# Substitutions in an antibody Fv against a phosphopantetheine attachment site

Target, a phosphopantetheine attachment site from Pseudonocardiaceae: MPLQELEVSRIWADVIGIPEADADTNFFDLGGNSMLLLELINQLNEKLGIDTDVLMLLEHPTVAKLTSHVNSLDA

Starting Fv: VH: EVQLVESGGGLVQPGGSLRLSCAASEFDISDYSMSWVRQAPGKGLEWVSVIGEESETEYADSVKGRFTISRDNSKNTLYLQMNSLRAEDTGVYYCARDVLKLFVYWGQGTLVTVSS VL: DIQMTQSPSSLSASVGDRVTITCQASQDISNNLNWYQQKPGKAPKLLIFDASILFTGVPSRFSASGSGTDFTFTISSLQPEDIATYYCHQNYDYPWTFGQGTRLEIK

Predicted structure:
């Protein structure tokens, strides 16, 4: 099933510690940092069963971009 | 895959000029900061210049006023115009795509030799 | 400008050894310190960013730590493919600068 932006956004917001993660705002602009990036990767992979890594997050650093990219990988 | 291919290196006399090109594929160069990094033979790495997503530029002190970074988005190509070349400018010039101020993707390099 | 001083300039070690390289910044750069590996004839490769974070695909024998002005890079058990020159790099403020490099050889 396609990954939903809302699922990704909840994890993003929880990791940063904010009430809501705007889908088009860069992780680092929302208050993220490199240590939180590692936590984000762990949480995304564990809770959503997907396989993200540091490069993928650096290339797709918003909820919308990451969700679209992961969904594009599932044929 | 992301690819960066430098060209335009060669032999030039001191005081001469040279323009380096970096052809990018699999991404739009207008969406990313792009850098030039050079390496003199047997020496370490030296960052030279960056052009940002909004075309803002920065230069190393050693090249400021002599080198100009630019890009042509219609050709997906980064340039480095090098004027008033000096012997200490000799080296391999790499282009790199910056990801959050990190040099993640590099080209193969092009050799510039400044010698009489 | 922020100067980066790397030690040692060259190092010879045996397979399986623990290898440590240090980097000192001329001013506080927080955690804005990155480590690159360059093998002969190749472009550099990012190993570690923000002082301690392993980049994708980098083996776990590589690690790093530090903050402020003093930074350390470690290979826990040296492998033959780790022959390279290692550079620290600061991206705190322009001009971005590299250390002089540490050339690592296998005895």
């Amino acid at each position: 099933m396609p990954l939903q932006e809302l699922e990704v956004s909840r994890i993003w917001a929880d990791v940063i510690g904010i009430p809501e993660a705007d889908a088009d705002t860069n992780f680092f602009d929302l208050g993220g940092n490199s240590m939180l990036l590692l936590e984000l990767i762990n949480q995304l992979n564990e809770k959503l069963g997907i396989d993200t890594d540091v490069l993928m997050l650096l290339e797709h650093p918003t909820v919308a971009k990451l969700t679209s990219h992961v969904n594009s990988l599932d044929a | 895959e992301v690819q960066l291919v430098e060209s335009g290196g060669g032999l030039v006399q001191p005081g001469g000029s040279l323009r380096l090109s970096c052809a990018a594929s699999e991404f739009d160069i207008s969406d990313y900061s792009m850098s030039w990094v050079r390496q003199a033979p047997g020496k370490g790495l030296e960052w030279v210049s960056v052009i940002g997503e909004e075309s803002e530029t920065e230069y190393a002190d050693s090249v400021k006023g002599r080198f100009t970074i630019s890009r042509d988005n219609s050709k997906n190509t980064l340039y480095l115009q090098m004027n008033s070349l000096r012997a200490e400018d000799t080296g391999v010039y790499y282009c790199a795509r910056d990801v959050l101020k990190l040099f993640v993707y590099w080209g193969q390099g092009t050799l510039v030799t400044v010698s009489s | 400008d922020i100067q980066m001083t790397q030690s040692p300039s060259s190092l010879s070690a045996s397979v399986g050894d623990r290898v440590t390289i240090t980097c000192q910044a001329s001013q506080d750069i927080s955690n804005n310190l990155n480590w690159y590996q360059q093998k002969p004839g190749k472009a550099p490769k990012l190993l570690i960013f923000d002082a301690s974070i392993l980049f994708t695909g980098v083996p776990s024998r590589f690690s790093a730590s530090g903050s402020g002005t003093d930074f350390t890079f470690t290979i826990s058990s040296l492998q033959p493919e780790d022959i390279a020159t290692y550079y620290c790099h600061q991206n705190y403020d322009y001009p971005w600068t590299f250390g002089q490099g540490t050339r690592l050889e296998i005895k």

The site comprised the target's helical residues F28, S34, M35, L38, V54, L55, L58 and E59, with N26, D53 and P61 in loops. VH CDR-H3 faced F28, L58 and E59, while VL CDR-L2 and the adjoining framework covered S34, L38 and D53 to L55.

Binder residues carry a VH or VL label and are numbered sequentially along each chain; unlabelled residues are the target's. All structures and binding outcomes here were computed, not measured. Each mutant was built on and compared with the incumbent, the best design so far.

## 1. V to I at VH position 99, D to L at VL position 50

VH V99 rested against L58, and VL D50 hydrogen-bonded to S34. The mutant's predicted interaction lost strength against the starting design, which stayed the incumbent. No reliable pose emerged. Leucine cannot hydrogen-bond to a serine hydroxyl, a plausible cost, but the substitutions were not separated.

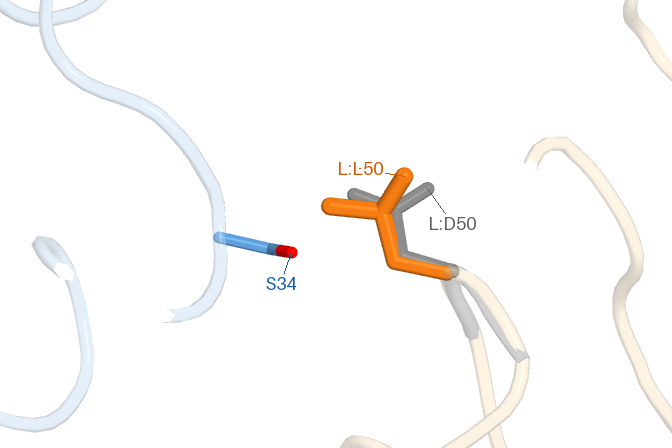
D to L at VL position 50 near S34, overlaid on the earlier pose, with the old side chain gray, the new one orange and target residues blue. Each close-up shows one of several predicted models, with close polar atoms joined by dashes; the text follows the consensus of the predictions, so the two can differ.

## 2. F to L at VH position 103

VH F103, in CDR-H3, had no persistent contact with the target. The mutant gained predicted affinity and became the incumbent. The leucine also stayed off the target, but VH V99 now packed against E59. The smaller side chain may have let the loop settle differently.

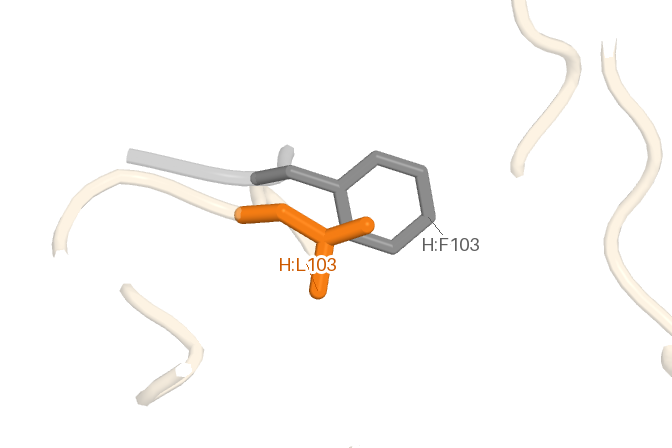
F to L at VH position 103, with no target residue near enough to draw.

## 3. R to H at VH position 97

VH R97, in CDR-H3, formed a salt bridge with E59. Modelled binding after the substitution was weaker, and arginine was retained. Histidine made no lasting contact, probably because it is shorter and mostly uncharged at neutral pH.

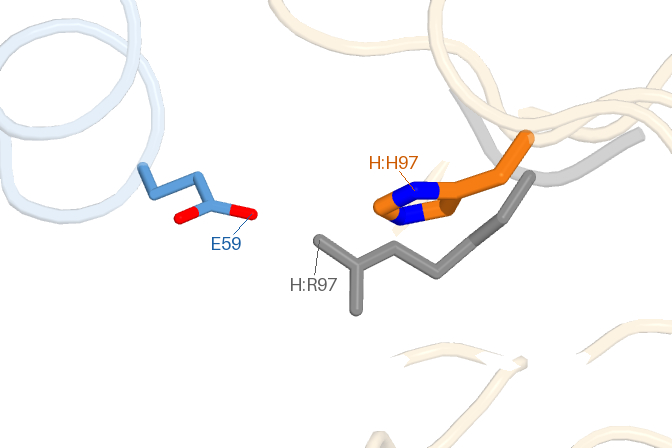
R to H at VH position 97, shown with E59.

## 4. S to G at VH position 55, L to Q at VH position 100

VH S55, in CDR-H2, lay off the interface, while VH L100 packed against F28, L58 and P61. With both substitutions present, predicted binding appeared greatly enhanced, and the mutant became the incumbent. VH Q100 gave up F28 and P61 but stayed against L58 and hydrogen-bonded to its backbone. That bond may have anchored the loop, although a contribution from the glycine, which made no steady contact, could not be excluded.

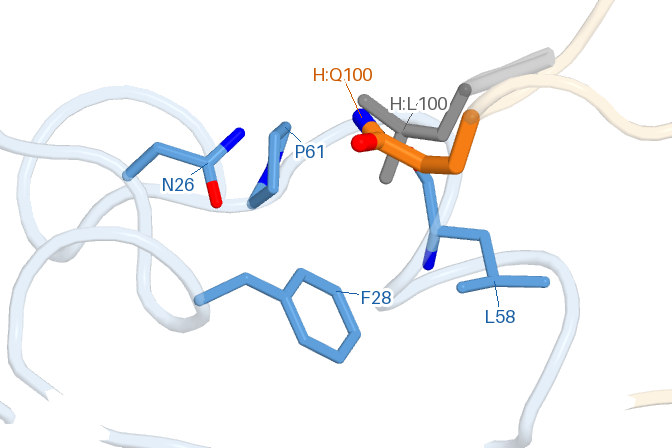
L to Q at VH position 100, amid N26, F28, L58 and P61.

## 5. V to Y at VH position 99, L to W at VH position 102

VH V99 packed against L58 and E59, and VH L102 only grazed L58. Owing to this pair, the modelled complex weakened sharply, and the incumbent stood.

Both aromatics touched L58, and the tryptophan reached F28, but VH Y99 lost E59. VH Q100 traded its hydrogen bond and packing with L58 for contact with F28. VL F49 also left L58, while VL T56 gained packing on L55. The added bulk probably displaced better-fitting neighbours.

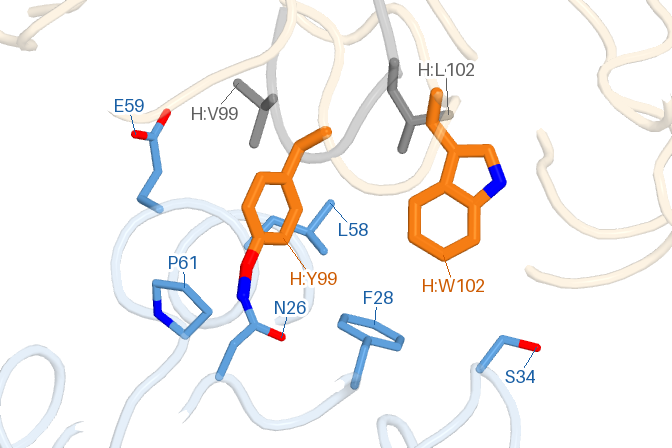
V to Y at VH position 99 and L to W at VH position 102, with N26, F28, S34, L58, E59 and P61.

## 6. D to L at VH position 98

VH D98 sat in CDR-H3 without a steady target contact. The mutant's computed interaction gained strength, making it the new incumbent. The leucine made no steady contact either, and VL F55 lost its packing on V54, so the contacts did not explain the gain. Removing a negative charge beside VH R97 may have eased the approach to E59.

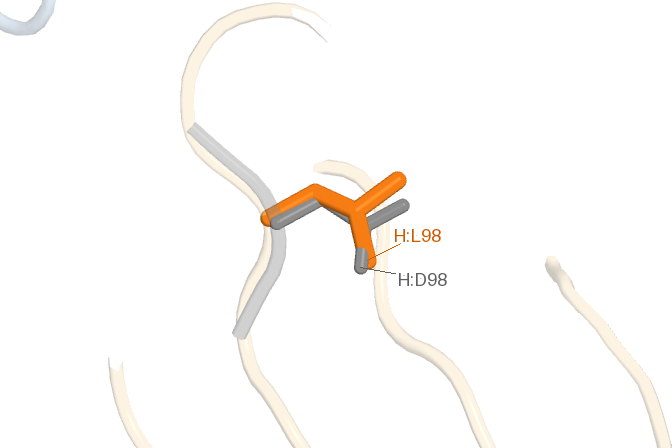
D to L at VH position 98, with no target residue close enough to show.

## 7. Y to L at VH position 105

VH Y105 hydrogen-bonded to E59. The mutant lost much of its predicted affinity and was dropped. Leucine, which has no hydroxyl, no longer engaged the target, suggesting that E59 needed a hydrogen-bond donor as well as its salt bridge.

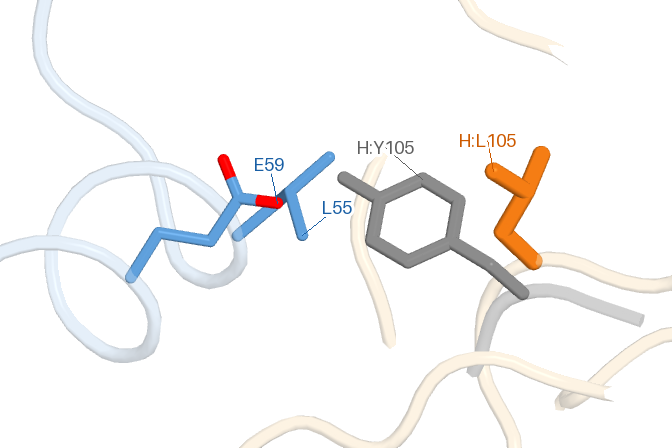
Y to L at VH position 105, shown with L55 and E59.

## 8. R to I at VH position 97

VH R97 supplied the positive charge opposite E59. Predicted binding after the substitution was far weaker, so the incumbent held. The mutant had no dependable pose, consistent with a hydrocarbon side chain being unable to pair with the carboxylate.

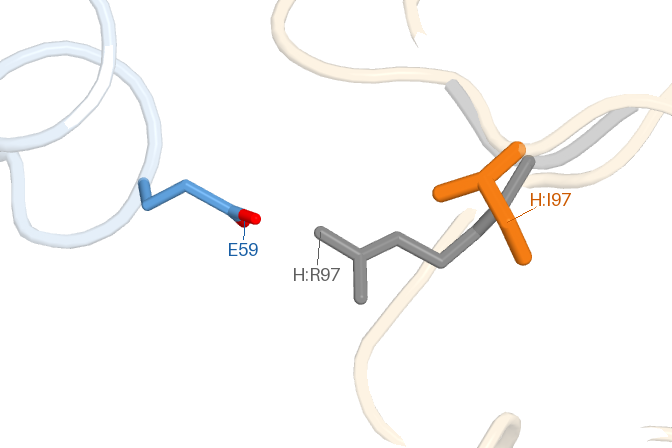
R to I at VH position 97 near E59, overlaid on the earlier pose.

## 9. V to Q at VH position 99, I to N at VL position 53

VH V99 lay against L58 and E59, and VL I53 against S34 and L38. In their place, the new residues left modelled binding greatly diminished, and neither was kept. The mutant could not be placed with confidence. Polar amides may have suited the target's leucines poorly, though either substitution could have dominated.

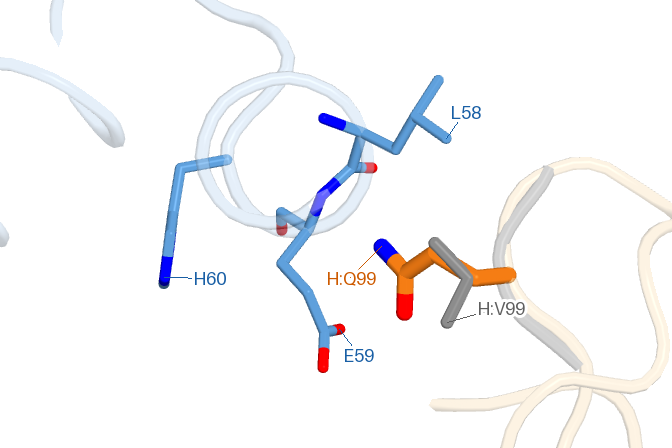
V to Q at VH position 99 near L58, E59 and H60, overlaid on the earlier pose.

## 10. R to A at VH position 97, I to F at VL position 53

VH R97 paired with E59, and VL I53 covered S34 and L38. With these substitutions the predicted complex weakened, and the incumbent remained.

Alanine lost the salt bridge, while VL F53 kept the old contacts and added M35. E59 picked up a hydrogen bond from VH Y32 and packing from VH Y105. VL F55 regained V54, and VL F49 lost L58. The gains apparently fell short of replacing the charge pair.

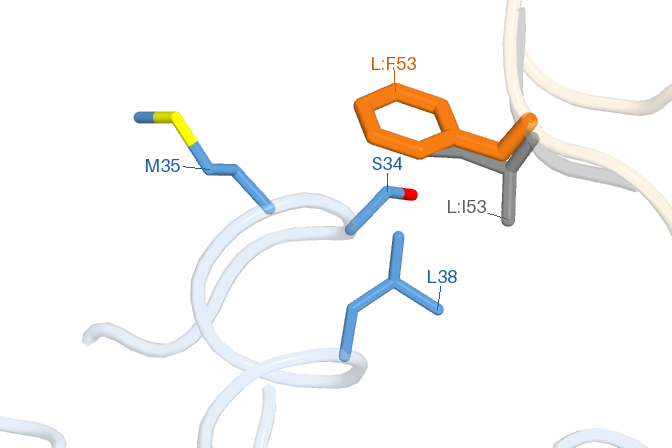
I to F at VL position 53, beside S34, M35 and L38.

## 11. D to N at VL position 93

VL D93, in CDR-L3, had no stable target contact. The mutant's predicted interaction kept about the strength of the incumbent, which was retained. Asparagine was equally uninvolved, so this charge seemed to matter little.

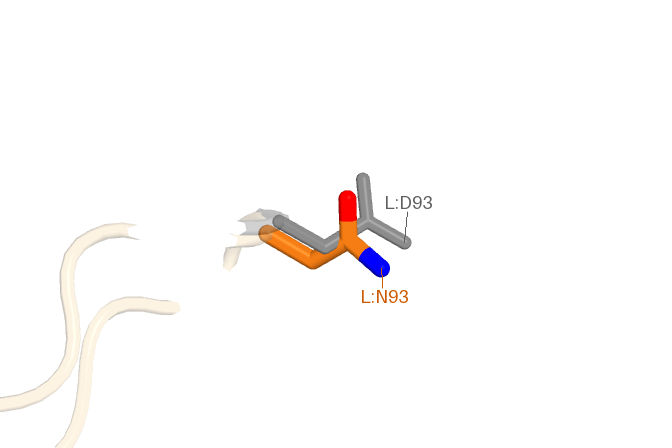
D to N at VL position 93, with no target residue within drawing range.

## 12. R to Y at VH position 97, T to W at VL position 56

VH R97 bridged to E59, while VL T56 packed on D53 and hydrogen-bonded to the backbone of V54 and L55. The mutant suffered a large loss of predicted affinity and was set aside. No credible pose was found. Both polar anchors had been replaced by aromatics, leaving their separate costs unclear.

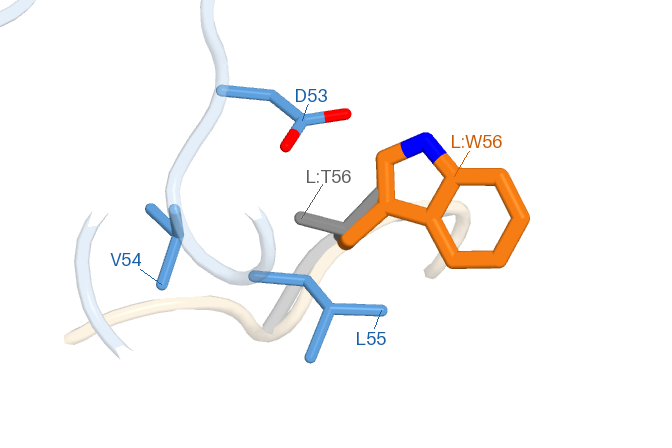
T to W at VL position 56 near D53, V54 and L55, overlaid on the earlier pose.

## 13. R to Y at VH position 97

Here only VH R97, the salt-bridge partner of E59, was changed. Computed binding was far weaker, and arginine stayed. Tyrosine merely brushed E59, its hydroxyl apparently a poor stand-in for a charge. This substitution alone could therefore account for a large loss in mutant 12.

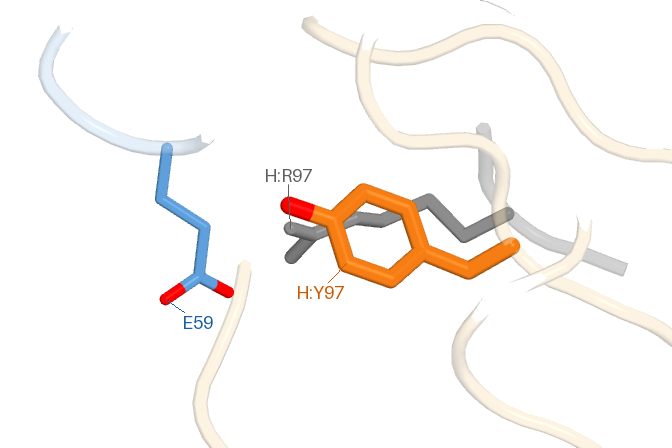
R to Y at VH position 97, shown with E59.

## 14. D to E at VL position 50

VL D50 packed against S34 and hydrogen-bonded to it. With glutamate present, predicted binding appeared diminished, and aspartate was kept. The same interactions persisted, so contacts gave no explanation. The longer, more flexible side chain may have cost more to hold in place.

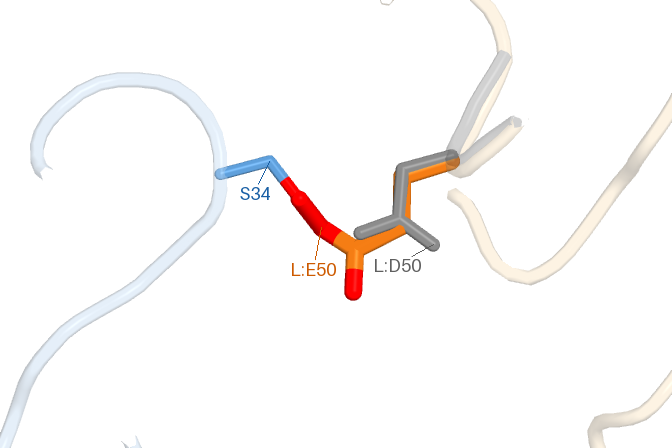
D to E at VL position 50, beside S34.

## 15. Y to F at VH position 32, T to N at VL position 56

VH Y32, in CDR-H1, scarcely reached E59; VL T56 touched D53 and bonded to the V54 and L55 backbone. Owing to the pair, the modelled complex weakened, and neither was carried forward. VH F32 remained marginal, while VL N56 preserved the old contacts and added a hydrogen bond to D53 and packing on L55. The richer contacts left the loss unexplained.

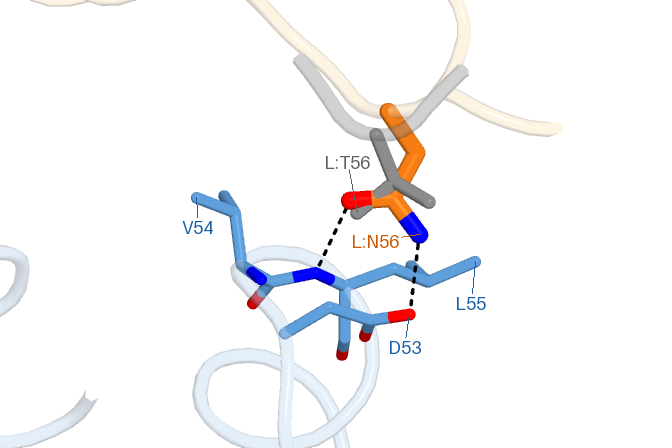
T to N at VL position 56, with D53, V54 and L55.

## 16. L to M at VH position 102, F to G at VL position 55

VH L102 skimmed L58, and VL F55 packed against L55. The mutant's predicted interaction lost a great deal of strength against the incumbent, which stayed.

Methionine was just as peripheral, and glycine made no steady contact. VH V99 picked up L55, while VL T56 exchanged its bond to the V54 backbone for one to D53. Losing the ring's hydrophobic cover was the likelier cause, though it was not tested alone.

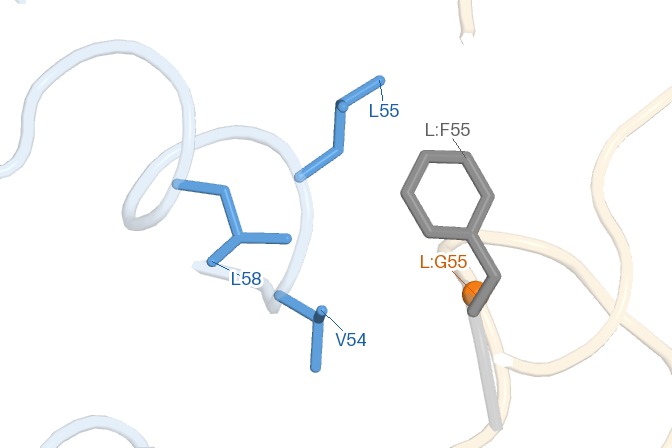
F to G at VL position 55, near V54, L55 and L58.

## 17. V to K at VH position 99

VH V99 was seated against L58 and E59. The mutant lost predicted affinity by a wide margin and was not adopted. It yielded no trustworthy pose. Despite the nearby carboxylate, a long, charged side chain probably fitted badly against L58.

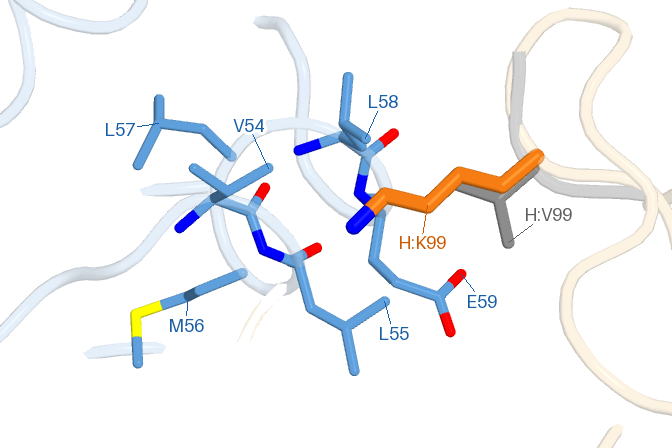
V to K at VH position 99 near V54 through E59, overlaid on the earlier pose.

## The best design and what the target wants

Mutant 6 was the best overall, with a confidently modelled interface and far stronger predicted binding than the start. It carried four VH substitutions: S to G at position 55, D to L at position 98, L to Q at position 100 and F to L at position 103.

Final Fv: VH: EVQLVESGGGLVQPGGSLRLSCAASEFDISDYSMSWVRQAPGKGLEWVSVIGEEGETEYADSVKGRFTISRDNSKNTLYLQMNSLRAEDTGVYYCARLVQKLLVYWGQGTLVTVSS VL: DIQMTQSPSSLSASVGDRVTITCQASQDISNNLNWYQQKPGKAPKLLIFDASILFTGVPSRFSASGSGTDFTFTISSLQPEDIATYYCHQNYDYPWTFGQGTRLEIK

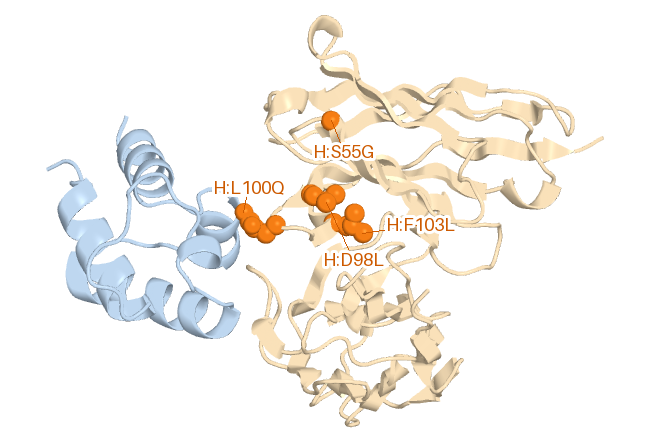
The final complex, with the target pale blue, the binder pale orange and side chains that differ from the start as orange spheres.

At E59, the predictions favored a salt bridge from VH R97 and a hydrogen bond from VH Y105. At L58, they favored compact, nonpolar VH V99 alongside VH Q100, whose amide reached the backbone, although glutamine was only tested together with glycine at VH position 55. Behind the interface, they preferred leucine at VH positions 98 and 103.

In VL, the favored design placed aromatic F49 and F55 over the target's V54, L55 and L58, and hydrophobic VL I53 against L38. The short polar side chain of VL D50 served S34, while VL T56 bonded to the V54 and L55 backbone.

The predictions argued against removing either polar partner of E59, putting lysine at VH position 99 or lengthening VL D50. On the weaker evidence of paired substitutions, they also disfavored crowding L58 with large CDR-H3 aromatics and stripping the ring from VL F55.